Designing a Minibinder Against a Peptidyl-Prolyl Cis-Trans Isomerase

The target, a peptidyl-prolyl cis-trans isomerase: MSVTLHTDVGDLKIELFCDACPKACENFLALCASDYYSGCVFIRNIKGFIVQTGDPTNTGKNGQSIWGQKFDDEFKETIKHTDRGMVSMANNGPNANASQFFITYAAQPNLDLKYTLFGRVIDGFDALDELEKLPVNPKNYRPHVDKKINGVTIHANPLAT

The starting binder: SRERIILLAIREFNKIKKQAKEGNPERYVKKMLKKFGINNKKVRKRKKKLLKKLGKLDRARRGGGRSGEIREVLREIFRLLLEIFRMAQ

Structure prediction before any mutation:
Amino acid sequence: MSVTLHTDVGDLKIELFCDACPKACENFLALCASDYYSGCVFIRNIKGFIVQTGDPTNTGKNGQSIWGQKFDDEFKETIKHTDRGMVSMANNGPNANASQFFITYAAQPNLDLKYTLFGRVIDGFDALDELEKLPVNPKNYRPHVDKKINGVTIHANPLAT
Amino acid sequence: SRERIILLAIREFNKIKKQAKEGNPERYVKKMLKKFGINNKKVRKRKKKLLKKLGKLDRARRGGGRSGEIREVLREIFRLLLEIFRMAQ
Repeated sequence: MSVTLHTDVGDLKIELFCDACPKACENFLALCASDYYSGCVFIRNIKGFIVQTGDPTNTGKNGQSIWGQKFDDEFKETIKHTDRGMVSMANNGPNANASQFFITYAAQPNLDLKYTLFGRVIDGFDALDELEKLPVNPKNYRPHVDKKINGVTIHANPLAT
Repeated sequence: SRERIILLAIREFNKIKKQAKEGNPERYVKKMLKKFGINNKKVRKRKKKLLKKLGKLDRARRGGGRSGEIREVLREIFRLLLEIFRMAQ
């Protein structure tokens, strides 16, 4: 399965690793389907590192899983942050996943086996480039001009448009 | 399978949202559950909760409800729909 995030800077198409990360992918798909991410701002943007979103309060402190509680990590030795465009759950410690997620700007081996890597960007790298260029507040890395997810399209086939 | 249940829930949720806008979502949900043969005691509690949440969604929309409230109600509706289809397996 795949999704397209329709954002203020263009579309990001994400392939989901549903077999490797069944809980994270179910949560993400369900939150997408329920319009949970519509209006979520890219709240933290660190050039050469990551961009983070998925908190509907847009503070970086909140967000609910589809179950209303934190859920366990899903790590695979064969799935690592090896490239630009890796998509992982954000958390505040082990087994504390909810709704926030991030996308890598480059390989980030320091994140391996610490954050559930549940997908990858397969199209829309020009939109990812535009996110990376955004000027940010140097203290908290929040873009000076908010850019948001406007909606999500879910695809049963990763190659579907 | 897990993916098939999620895709089913997505299709039905989109129809429920359309009915909430233009029709009668409670009537649609009742017909939908009968069509899928989901009318047993296993799901009765979840069905009652789902119908209650549809009423809450209508009241929130009519009262110019806050985006945070509508978002949370929609999340809960989808969760309940997904649970109902799982329990019917």

All structures and binding effects here were computed rather than measured, and may be mistaken.

Mutant 1. With the starting binder as the baseline, I10Y raised predicted affinity for the target. On the binder's first helix, tyrosine lay against target A33 and I154, just as isoleucine had. The unchanged partners left the gain unexplained, though a broad ring may have covered this nonpolar patch better. This became the working design.

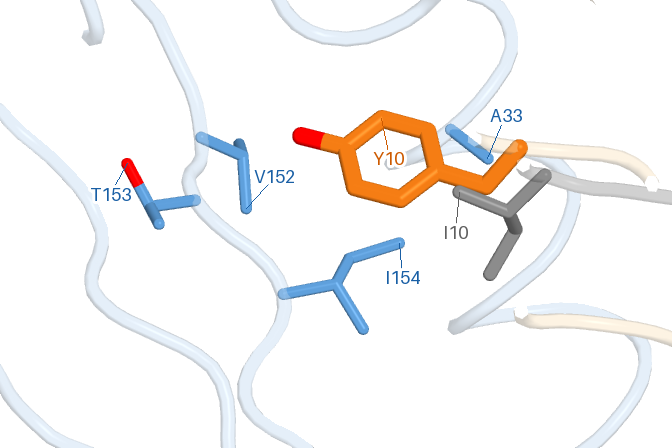
I10Y beside target A33, V152 and I154, with the old side chain gray, the new one orange and target residues blue. Each close-up shows one of several predicted models, with close polar atoms joined by dashes; the discussion ignores those that don't recur across predictions.

Mutant 2. With F13E, the binder's predicted affinity fell sharply. Phenylalanine, on helix 1, had covered target A33 and S34, whereas glutamate reached only S34. Binder R75 also lost contact with target Q64. Replacing a nonpolar ring with a negative charge near target D35 was probably costly. The mutation was dropped.

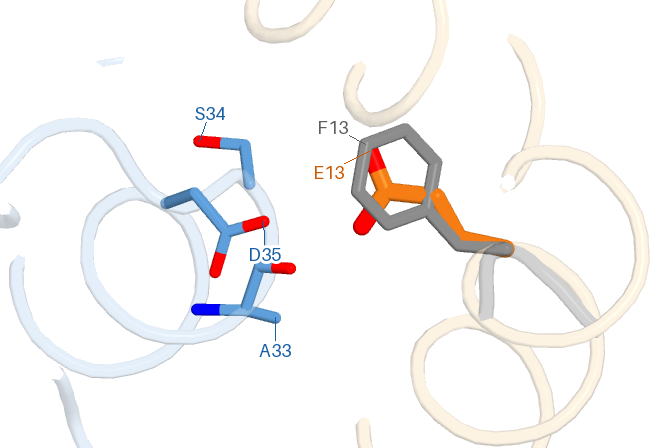
F13E with target A33, S34 and D35.

Mutant 3. With E3D, modelled binding came out about equal to the working design's. Glutamate, early in helix 1, had touched target M1 and C18 while sitting near the like-charged target D19. The shorter aspartate kept only M1, and binder E72 gained a hydrogen bond to target Y36. Lost packing and relieved repulsion may have offset each other. E3 was retained.

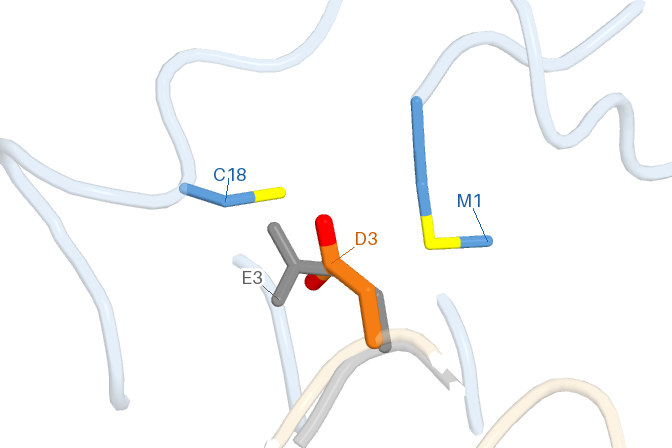
E3D with target M1 and C18.

Mutant 4. For I5V/I6V/G68V, the predicted interaction with the target benefited. Binder position 5 had no lasting contact either way, and V6 kept target L29 but let go of E26. On helix 4, V68 reached target T57, which glycine had not. Binder E72 engaged target Y36 and binder F78 reached target I66, although binder R71 lost its hydrogen bond to the Y36 backbone. The added packing may have helped, but no mutation was isolated. All three entered the working design.

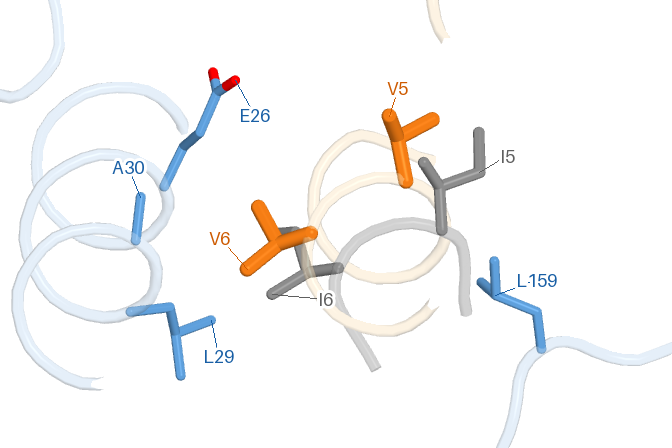
I6V and I5V with target E26, L29, A30 and L159.

Mutant 5. Relative to the working design, I16L/R66S/R71K/L74K increased computed affinity. Binder positions 16 and 66 stayed clear of the target. On helix 4, leucine 74 had only grazed target S34, but lysine formed a salt bridge with D35. K71 kept arginine's contacts with target Y36 and the S38 backbone while giving up P56, and binder R79 lost target I66. The new charge pair was a plausible, untested source of the gain. All four mutations were carried forward.

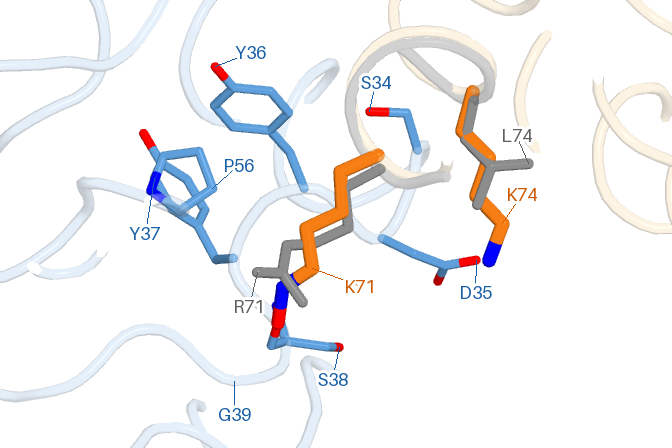
R71K and L74K with target S34, D35, Y36, S38 and P56.

Mutant 6. With L7T/K17E/K71R, predicted affinity dropped steeply. On helix 1, leucine 7 had rested on target M1 and A156, which the smaller, more polar threonine hardly reached. Reversing the charge at binder position 17 removed the salt bridge to target D35. R71 regained target P56 and the Y36 backbone, but apparently could not make up for those losses. The set was discarded.

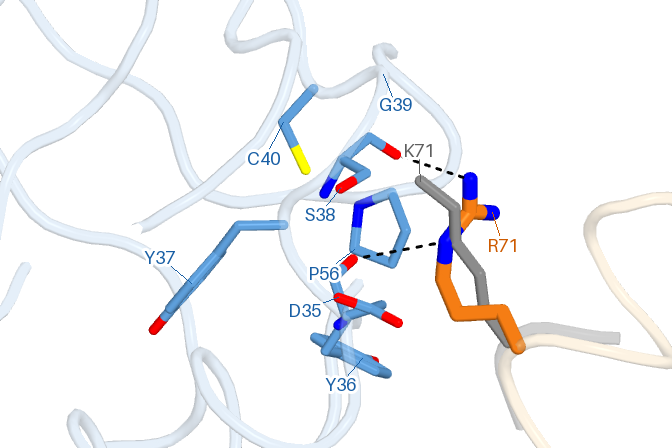
K71R with target Y36, S38 and P56.

Mutant 7. With K71R/E72R/R79M/R86D, computed binding was much weaker than for the working design. R71 again added contacts, but further along helix 4, R72 lost glutamate's hydrogen bond and packing with target Y36. M79 exchanged arginine's hold on target W67 for packing on I66, and D86 could not pair with the acidic target E26. Losing several polar anchors together probably did the damage. None was kept.

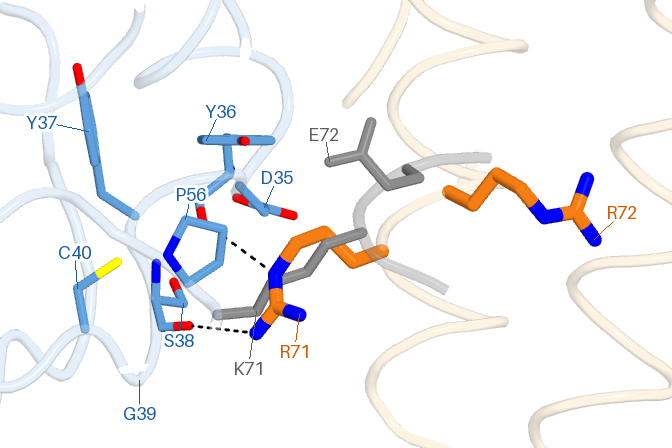
K71R and E72R with target D35, Y36, S38 and P56.

Mutant 8. For K71I, the modelled interaction was essentially unaffected. Isoleucine gave up lysine's hydrogen bond to the target S38 backbone, but still lay against Y36 and also reached P56. This suggested that nonpolar packing could stand in for the polar contact here. K71 stayed.

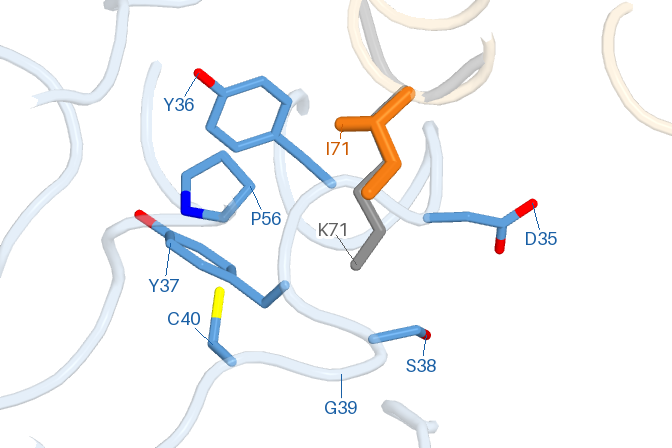
K71I with target Y36, S38 and P56.

Mutant 9. Against the working design, Y10F/K17R/V68T/E72T greatly lowered predicted affinity. F10 preserved the packing on target A33 and I154, and R17 preserved the salt bridge to D35. However, T68 lost target T57, T72 lost target Y36, and binder K71 traded packing on Y36 for a backbone hydrogen bond. A loosened start of helix 4 was a likely cause, though the two conservative changes could not be cleared. The mutant was set aside.

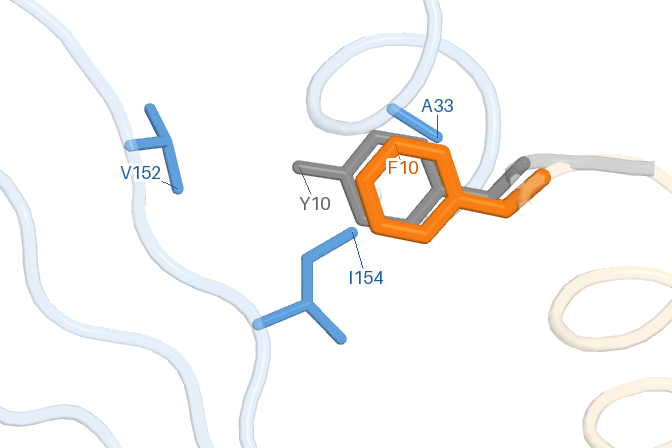
Y10F with target A33, V152 and I154.

Mutant 10. With E3T/Y10Q/E69K/F78V, expected affinity stayed about where it was. T3 kept only target M1, Q10 lost target I154, and V78 lost target A30 and A33 while holding S34 and I66. Binder position 69 made no stable contact before or after. Binder K74 and R79 picked up target S34 and I66, respectively, but the contacts did not really explain why losing two aromatic rings cost so little. The working design was unchanged.

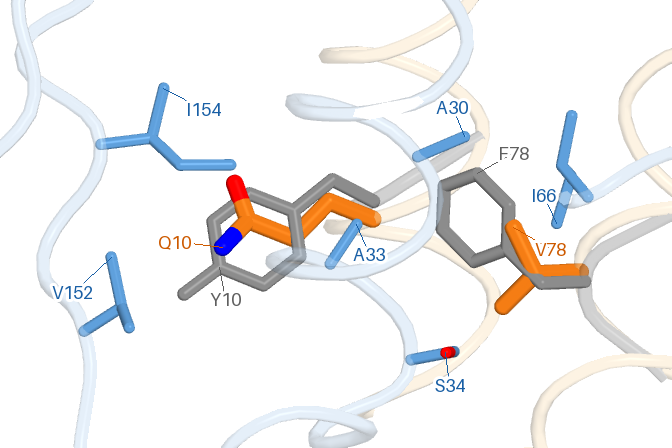
F78V and Y10Q with target A30, A33, S34, I66 and I154.

Mutant 11. With V68T/K74M/R75L, predicted binding came out weaker than the working design's. T68 again lost target T57, and uncharged M74 touched target D35 without a salt bridge. In the middle of helix 4, L75 kept much of arginine's packing, but lost target L31 and the hydrogen bonds to the S65 and I66 backbone, which its side chain cannot make. New hydrogen bonds from binder K71 and R79 apparently did not compensate. These mutations were dropped.

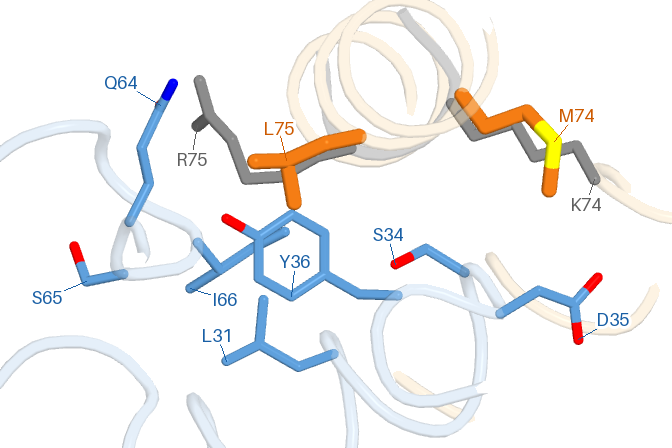
R75L and K74M with target D35, Y36, S65 and I66.

Mutant 12. For L8I, the computed interaction showed no real change. Neither side chain at this helix 1 position had a lasting contact with the target, so swapping similar hydrophobic residues presumably mattered little. L8 remained.

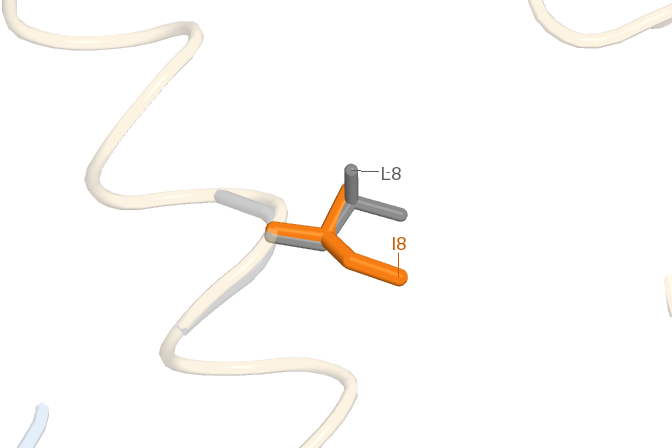
L8I, with no target residue near enough to be drawn.

Mutant 13. Compared with the working design, E3I/K30D/A60L left predicted affinity near baseline. Isoleucine touched target M1, C18 and L29, as glutamate did in the working design, suggesting that binder position 3 did not need a charge. Binder positions 30 and 60, on helices 2 and 3, stayed off the interface. The mutations were not adopted.

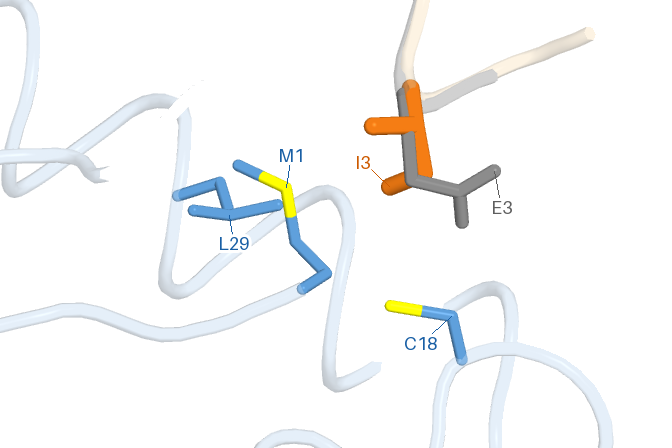
E3I with target M1, C18 and L29.

Mutant 14. With K17N/V68Q/K71W/R75V, modelled affinity fell a long way. N17 lost the salt bridge to target D35, and Q68 lost target T57. W71 lay on target Y36 and P56 and bonded to the D35 backbone instead of S38. The short V75 touched only target S34 and Y36, leaving the Q64 to I66 stretch. The changes at 17 and 75 were likely contributors, though neither was tested alone. The set was discarded.

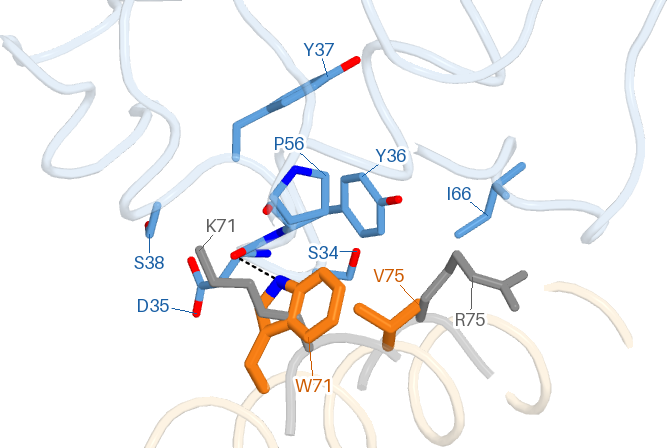
R75V and K71W with target S34, D35, Y36, P56 and I66.

Mutant 15. With K17H/R75S/F78Q, predicted binding came out far weaker than for the working design. H17 did not maintain lysine's salt bridge to target D35, and S75 merely brushed the surface where arginine had packed and hydrogen bonded. Q78 kept target A30 and I66 but lost A33 and S34. Both contacting helices probably lost their grip, and the mutant was dropped.

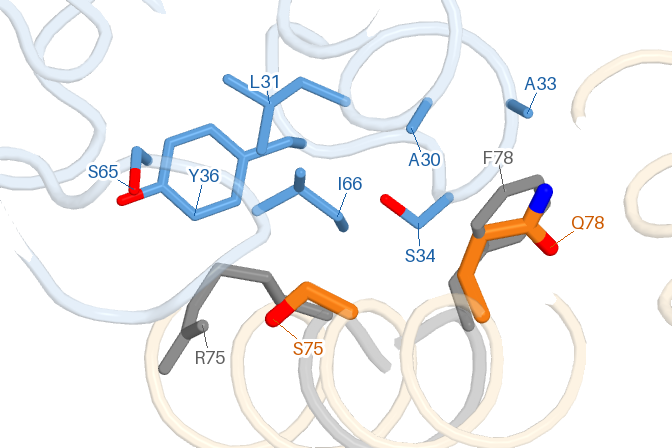
R75S and F78Q with target A30, A33, S34, Y36 and I66.

The best design overall was mutant 5, combining I5V/I6V/I10Y/I16L/R66S/G68V/R71K/L74K. It was predicted to bind far better than the starting binder, with a confidently modelled interface.

Its sequence: SRERVVLLAYREFNKLKKQAKEGNPERYVKKMLKKFGINNKKVRKRKKKLLKKLGKLDRARRGGGSSVEIKEVKREIFRLLLEIFRMAQ

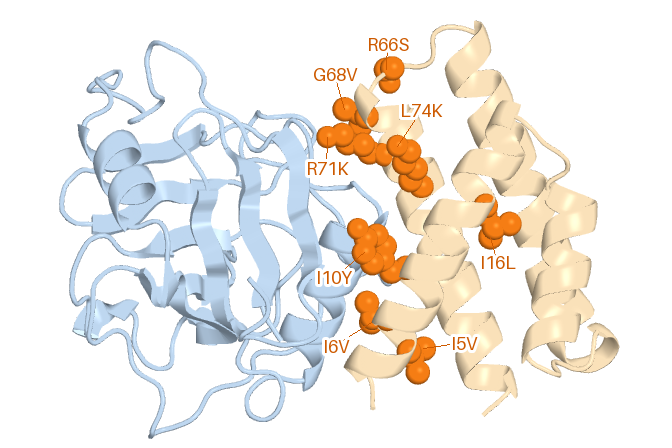
The final complex, with the target pale blue, the binder pale orange and side chains that differ from the start as orange spheres.

The predictions favored an interface built from binder helices 1 and 4. On helix 1, they favored nonpolar packing by V6 on target L29, L7 on target M1 and A156, and Y10 and F13 around target A33. F13 had the clearest individual support, while the rings at binder positions 10 and 78 could be replaced in one combination.

Positive side chains suited the target's acids, with binder K17 and K74 facing D35 and binder R2 and R86 facing E26. On helix 4, the favored arrangement placed V68 on target T57, E72 on target Y36, and the long, hydrogen-bonding R75 and R79 along the target's S65 to W67 backbone. Binder position 3 tolerated varied side chains, and position 71 accepted lysine or isoleucine.

The predictions argued against an acid at binder positions 13, 17 or 86, against shortening R75, and against giving up the contacts of V68, E72 or K74. Except at position 13, those cautions came from combined mutations, so each position's share remained uncertain.